Side-chain replacements in a nanobody against an Acinetobacter DUF4154 domain-containing protein

A proline at the start of a short helix is the landmark of the site considered here, on a DUF4154 domain-containing protein from Acinetobacter. Around it lie several leucines, a few charged residues and a short strand. All structures and binding outcomes are computed from models, and none is measured.

Target sequence: MKTLIKRLMLLCSFGWLSVTSHAISTHDLYITTLSILSYAKWDSNTSSRPILCVVDNPAIAQQFRQTIQQNKYNYQVSALSFEQLSRATCQAVFFSTLSAQEEQNAINNILKPPVLTFSSKNKQCEIGSAFCLYQHKQLTAFKVNLDSLGQSKVHVDPRVLLLAKTSER

Starting nanobody: QVQLVEYGGGSVQAGGYLRLSCVASGSIGSLYYAGWYRQAPGKERELVASIESDGIIKYADSVKGRFTISRDNAKNTVYLQMNSLKPEDTAVYYCAAIFHRKPAELYWGQGTQVTVSS

Backbone model:
């Protein structure tokens, strides 16, 4: 009797508190990345759905697919390894496992512009990806590397930085 | 440290003109983006005009043909010439700028009041 009651209390506490945290946030990593992409303009010669390549992180790739479907974004997601990147066609690349220097080396030596780069690991954003996402006060914020953005050959409307200021509040 | 200061605000009769300037100072790189925004009481801040380093210029529909944005890179100054002013143009006007720095950040001025009397 006493052991059964303790198990029921434990299950109720863990199960129901966890469920309340599944609400979709407008400022999460995936919405933020896709919102930044909505400010981008590629050359007019692209006729297919643009491809977001997610490097070495199938779980992040799956989250992007779910977010795209739920919000009706016009992107395809390709989950690939770093080794596969040199053979891939990507309009955007999401890094989550590389150092800033490794991101910069990929931009310089592997990626073929026009291609826009994102990182969830590179917090300093002084080299490497053009957009570097991080958590601030439980919201997703980002920094911009203008040199890497220039290397991307993708024009991004500078009003994208209004999103960054809002997130930093 | 970057600082933006707006000049040229004030009161004017409808049909008049004003010229706003936004002077940037501090340890700045070259200008990447500059914009004029305005906020009327009880309203959200809205874009009025912007200029990018590659020469792209944008205007709000409500100001096209009346307002002109320009820049003087030697003086680190961005201008907004406002002609044919209307009472609806009454607002606080803010300068915003992005400079070539690592990482890039958006900077705002303190704002300058523009009041257009009917």
């Amino acid at each position: 009797m006493k052991t059964l009651i303790k198990r029921l209390m434990l299950l109720c506490s863990f199960g129901w508190l966890s469920v309340t945290s599944h609400a979709i946030s407008t400022h999460d990593l995936y919405i933020t990345t896709l919102s930044i992409l909505s400010y981008a303009k590629w050359d007019s010669n692209t006729s297919s759905r643009p491809i977001l390549c997610v490097v070495d992180n199938p779980a992040i790739a799956q989250q992007f697919r779910q977010t795209i479907q739920q919000n009706k974004y016009n992107y395809q997601v390709s989950a690939l390894s770093f080794e596969q990147l040199s053979r891939a066609t990507c309009q955007a690349v999401f890094f989550s496992t590389l150092s800033a220097q490794e991101e910069q080396n990929a931009i310089n030596n592997i990626l073929k512009p026009p291609v826009l780069t994102f990182s969830s690991k590179n917090k300093q954003c002084e080299i490497g990806s053009a957009f570097c996402l991080y958590q601030h006060k439980q919201l997703t914020a980002f920094k911009v590397n203008l040199d890497s953005l220039g290397q991307s050959k993708v024009h991004v409307d500078p009003r994208v930085l209004l999103l960054a200021k809002t997130s930093e509040r | 440290q970057v600082q933006l200061v707006e000049y040229g605000g004030g009161s004017v009769q409808a049909g008049g003109y004003l010229r706003l300037s936004c002077v940037a100072s501090g340890s700045i790189g070259s200008l990447y983006y500059a914009g004029w925004y305005r906020q009327a009481p009880g309203k959200e801040r809205e874009l009025v005009a912007s200029i990018e380093s590659d020469g792209i210029i944008k205007y709000a529909d409500s100001v096209k043909g009346r307002f002109t944005i320009s820049r003087d890179n030697a003086k680190n100054t961005v201008y907004l010439q406002m002609n044919s002013l209307k009472p609806e143009d009454t607002a606080v006007y803010y300068c915003a700028a992005i400079f070539h720095r690592k990482p890039a950040e958006l900077y705002w001025g303190q704002g300058t009041q523009v009041t257009v009397s009917s």

Numbering is sequential along each chain, without an antibody scheme. Initially, binder Tyr32 and Tyr33 (CDR1) and Glu52 (CDR2) surround target Pro158, while binder Lys58 forms a salt bridge with target Asp157. CDR3 runs along target Val144 and reaches Leu146, Leu161 and Leu162. Each candidate is made from, and compared with, the running best, which begins as the starting nanobody.

Candidate 1. Introducing I56F + I98Y is predicted to lower binding sharply. Beforehand, Ile56 in CDR2 only grazes target His155, and Ile98 in CDR3 rests against target Leu161. With both aromatic rings in place, the model finds no reliable binding arrangement. Crowding near Leu161 is plausible, but neither replacement can be singled out. Both are discarded.

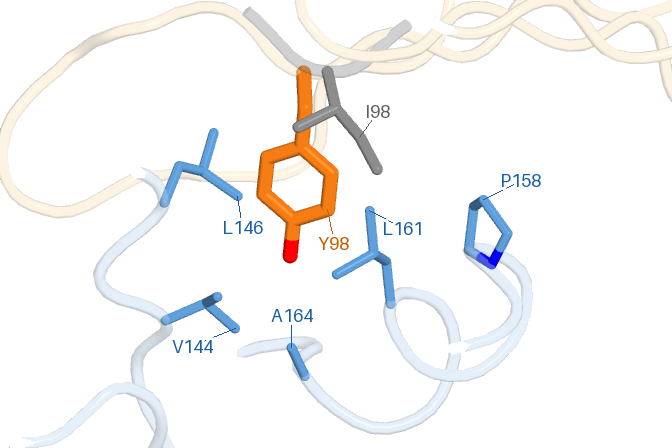
I98Y with target Val144, Leu146, Pro158, Leu161 and Ala164; close-ups show the old side chain in gray, the new one in orange and target residues in blue. Only one of the repeated predictions is pictured each time, with dashes for its possible hydrogen bonds; only those that persist from model to model count as bonds in the text.

Candidate 2. Taken alone, the F99T variant is expected to bind about as tightly as the running best. Phenylalanine and threonine at this CDR3 position both merely brush target Leu146, suggesting that the ring adds little. Binder Ile98 gains contact with target Pro158, without evident benefit. Phe99 stays.

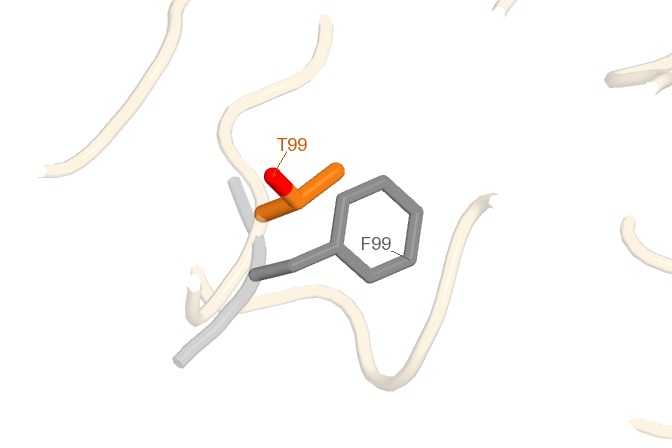
F99T, with no target residue near enough to draw.

Candidate 3. For Y32L, modelled affinity is far weaker. Tyr32 in CDR1 lies against both target Leu146 and Pro158, whereas the leucine variant yields no dependable complex. A broad, flat ring probably spans these two nonpolar residues in a way that a shorter, branched side chain cannot. Tyr32 is retained.

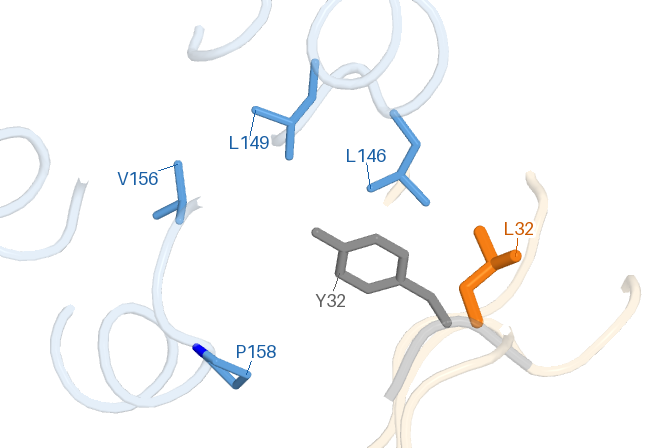
Y32L with target Leu146, Leu149, Val156 and Pro158.

Candidate 4. Introducing K102S is predicted to raise binding. Lys102 in CDR3 packs against target Asp147 and forms a salt bridge with it; serine only skims target Cys125, Asn145, Leu146 and Asp147. Contacts from binder Tyr37 to target Leu162 and binder His100 to target Leu146 also disappear. These losses do not explain the gain, although a small residue may let the loop settle more easily beside the target. K102S enters the running best.

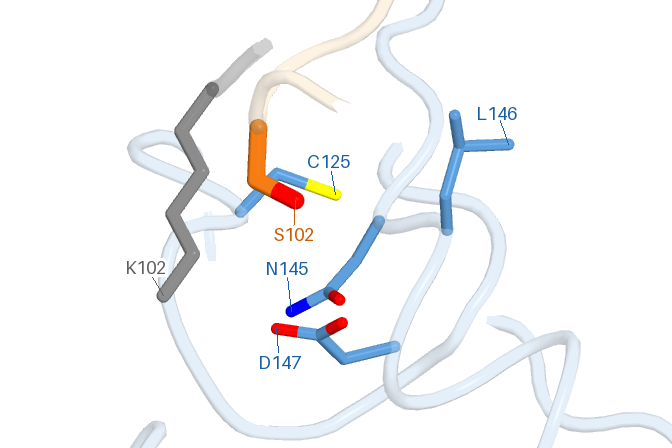
K102S with target Cys125, Asn145, Leu146 and Asp147, the earlier binder being overlaid on the new pose.

Candidate 5. The F99Y + P103A variant is expected to bind less tightly than the running best. Tyr99, like phenylalanine, hardly reaches target Leu146. Nearby in CDR3, Pro103 leans on target Lys143, while alanine gives up that contact and only grazes target Val144. Lost packing or a looser loop could account for the decline, though the two replacements are not separated. Neither is kept.

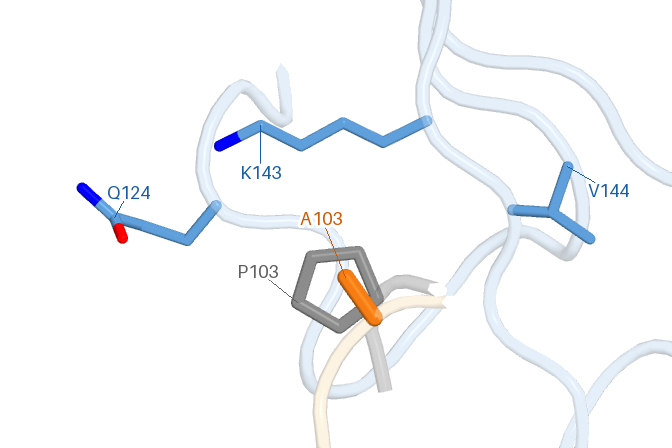
P103A with target Gln124, Lys143 and Val144.

Candidate 6. For I56R, computed affinity improves. In the running best, Ile56 now sits against target His155. Arginine preserves that packing and adds a hydrogen bond to the histidine. A long, flexible side chain with a polar tip appears to suit this polar loop of the target. I56R is carried forward.

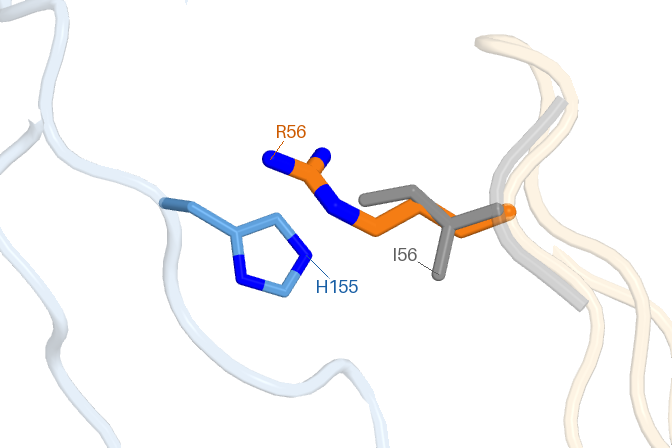
I56R with target His155.

Candidate 7. Introducing R56Y + L106F is predicted to lower binding. Tyr56 makes no lasting contact with the target, so both the hydrogen bond and the packing of Arg56 with target His155 are lost. In CDR3, Phe106 meets target Leu161 and Leu162 as leucine does. The contacts point toward position 56, but a cost from the larger ring at 106 cannot be excluded. The running best is unchanged.

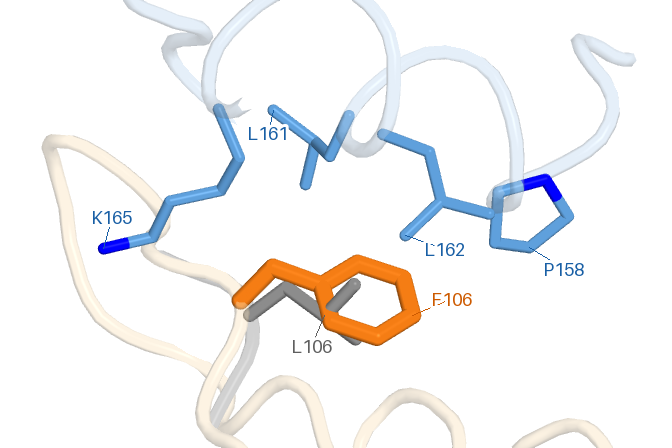
L106F with target Pro158, Leu161, Leu162 and Lys165.

Candidate 8. The P103L + L106M variant is expected to bind more tightly than the running best. Leu103 packs against target Cys125, whereas proline contacts target Lys143. Met106 maintains the contacts with target Leu161 and Leu162. Elsewhere in CDR3, Ser102 gains a backbone-to-backbone hydrogen bond with target Leu146, and Ala104 gains contact with target Leu161.

Since Ala104 already bonds to the backbone of target Val144, the loop is now held at two points along this stretch. Releasing the proline constraint and supplying a pliable methionine may both help it seat, but the credit belongs to the pair. Both are carried forward.

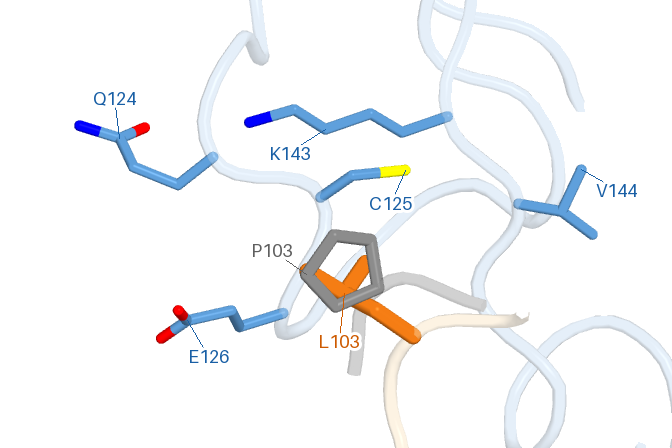
P103L with target Gln124, Cys125, Glu126, Lys143 and Val144.

Candidate 9. For R101S, modelled affinity is essentially unchanged. Arg101 in CDR3 makes only glancing contact with target Leu146, and serine is similarly marginal to Leu146 and Asp147. Neither length nor positive charge seems important here. Arg101 stays.

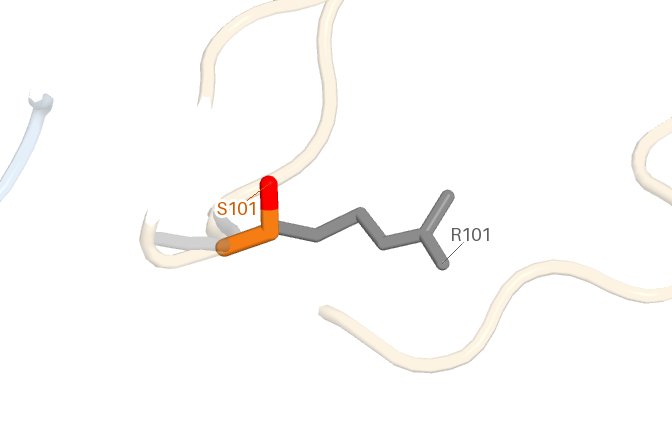
R101S, with no target residue within drawing range.

Candidate 10. Introducing Y32F + A104L is predicted to lower binding greatly. Tyr32 covers target Leu146 and Pro158, and Ala104 fits against target Val144, Leu146 and Leu161 while bonding to the Val144 backbone. The variant cannot be placed on the target with confidence. It both removes a hydroxyl and adds bulk at a closely surrounded position, and this comparison cannot distinguish the effects. Both replacements are dropped.

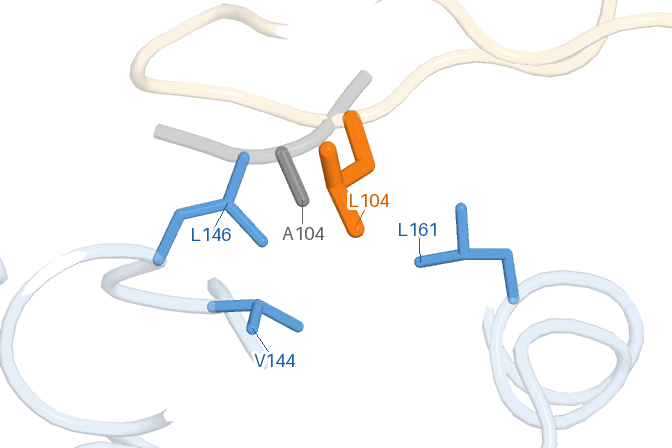
A104L with target Val144, Leu146 and Leu161.

Candidate 11. Taken alone, the F99P variant is expected to bind about as well as the running best. Proline, like phenylalanine, remains at the fringe of target Leu146. Binder Ser102 gains a hydrogen bond to target Asp147, with no clear advantage. Together with the threonine result, this suggests a permissive position. Phe99 again stays.

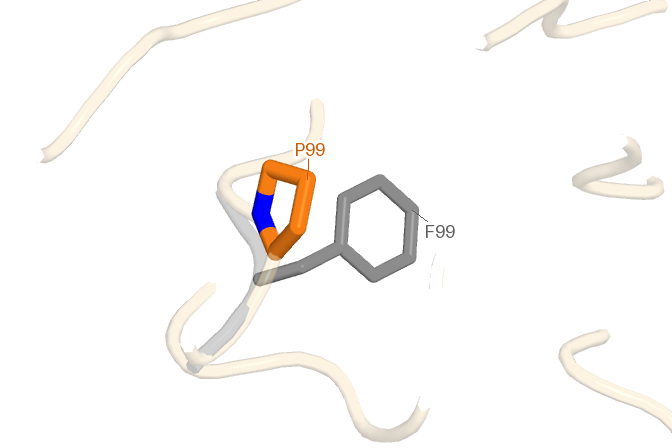
F99P, with no target residue close enough to show.

Candidate 12. For E105P, computed affinity is much weaker. Glu105 in CDR3 scarcely contacts target Leu161, yet the proline variant gives no trustworthy pose, so side-chain contacts offer little explanation. Proline removes a backbone NH and restricts backbone angles, which may distort the segment carrying the neighbouring Ala104 and Met106. Glu105 is retained.

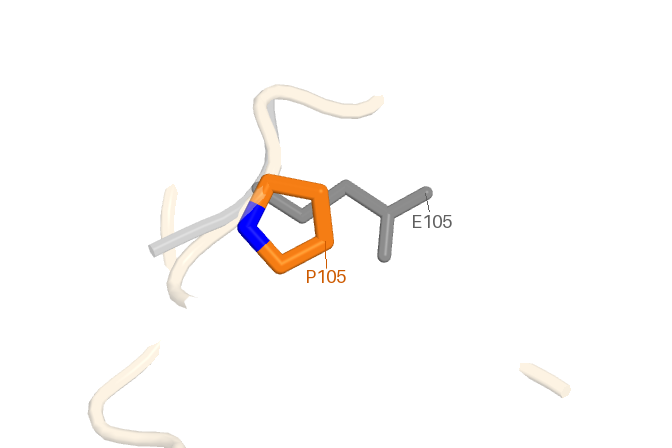
E105P overlaid on the earlier design's pose, with no target residue near enough to draw.

Candidate 13. Introducing S102G is predicted to leave binding about the same. Ser102 forms a backbone hydrogen bond with target Leu146, whereas glycine only brushes that residue. Neither this bond nor the serine hydroxyl therefore appears essential, and the result fits a preference for a small residue here. Ser102 stays.

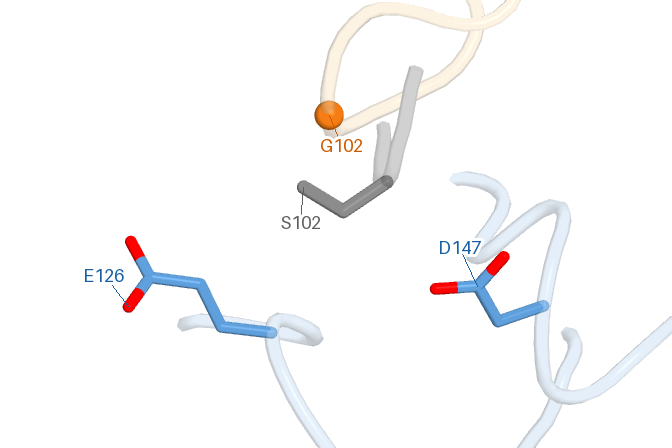
S102G with target Glu126 and Asp147.

Candidate 14. Taken alone, the A104L variant is expected to bind far less tightly than the running best. Leucine still contacts target Val144 and Leu146, but loses the backbone bond to Val144 and the contact with Leu161. The bond from binder Ser102 to target Leu146 and the packing of binder Leu103 on target Cys125 also vanish, while binder His100 regains contact with Leu146.

The larger side chain probably props CDR3 away from the target strand. This replacement could by itself account for the decline in candidate 10, leaving the effect of Y32F unknown. Ala104 is retained.

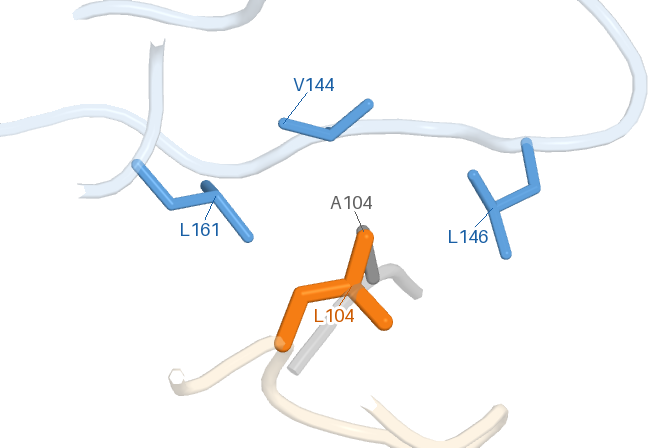
A104L as a single replacement, with target Val144, Leu146 and Leu161.

Candidate 15. For Y33R, modelled affinity falls steeply. Tyr33 in CDR1 rests on target Pro158, and with arginine no reliable complex emerges. Aromatic rings pack well against proline, so the lost ring is a likely cause. Added positive charge in the vicinity of target Arg159 may also contribute. Tyr33 stays.

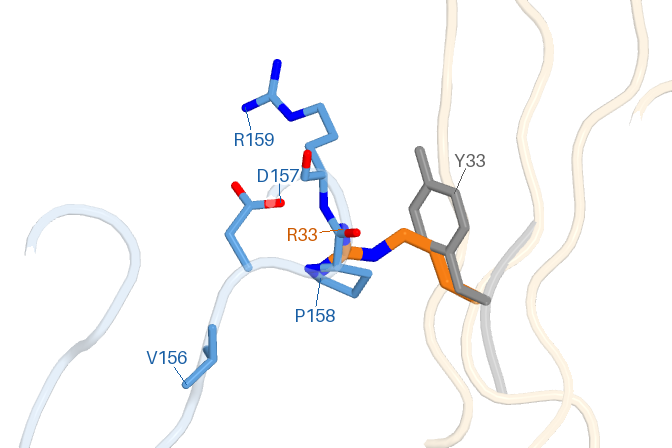
Y33R overlaid on the earlier design's pose, with target Val156, Asp157, Pro158 and Arg159.

The best design overall is candidate 8, which carries I56R + K102S + P103L + L106M. It is predicted to bind far better than the starting nanobody, with a confidently modelled interface. In the final model, binder Arg56 packs against target His155, but the hydrogen bond to that histidine comes from binder Glu52, so the bonding partner is not fixed.

Final nanobody: QVQLVEYGGGSVQAGGYLRLSCVASGSIGSLYYAGWYRQAPGKERELVASIESDGRIKYADSVKGRFTISRDNAKNTVYLQMNSLKPEDTAVYYCAAIFHRSLAEMYWGQGTQVTVSS

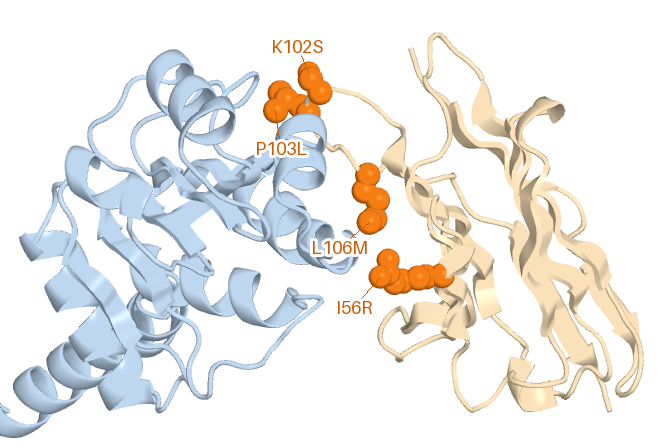
The whole final complex, with the target in pale blue, the binder in pale orange and side chains that differ from the start as orange spheres.

For this target, the predictions favor a binder that covers the nonpolar surface of Leu146, Pro158, Leu161 and Leu162 while holding its CDR3 backbone close to Val144. On the binder, this means tyrosines at 32 and 33 against the target proline, a small alanine at 104, and aliphatic side chains at 98 and 106 against the target leucines. Leu103, which reaches target Cys125, and Met106 are favored as a pair. At the polar edge, arginine is preferred to isoleucine at 56 beside target His155, and serine or glycine to lysine at 102, despite the lost salt bridge. The salt bridge from binder Lys58 to target Asp157 persists but is untested, and binder positions 99 and 101 appear tolerant.

The predictions disfavor bulk at binder position 104, proline at 105, leucine at 32 and arginine at 33. Aromatic residues at 56, 98 and 106 also warrant caution, although each is tested only in combination.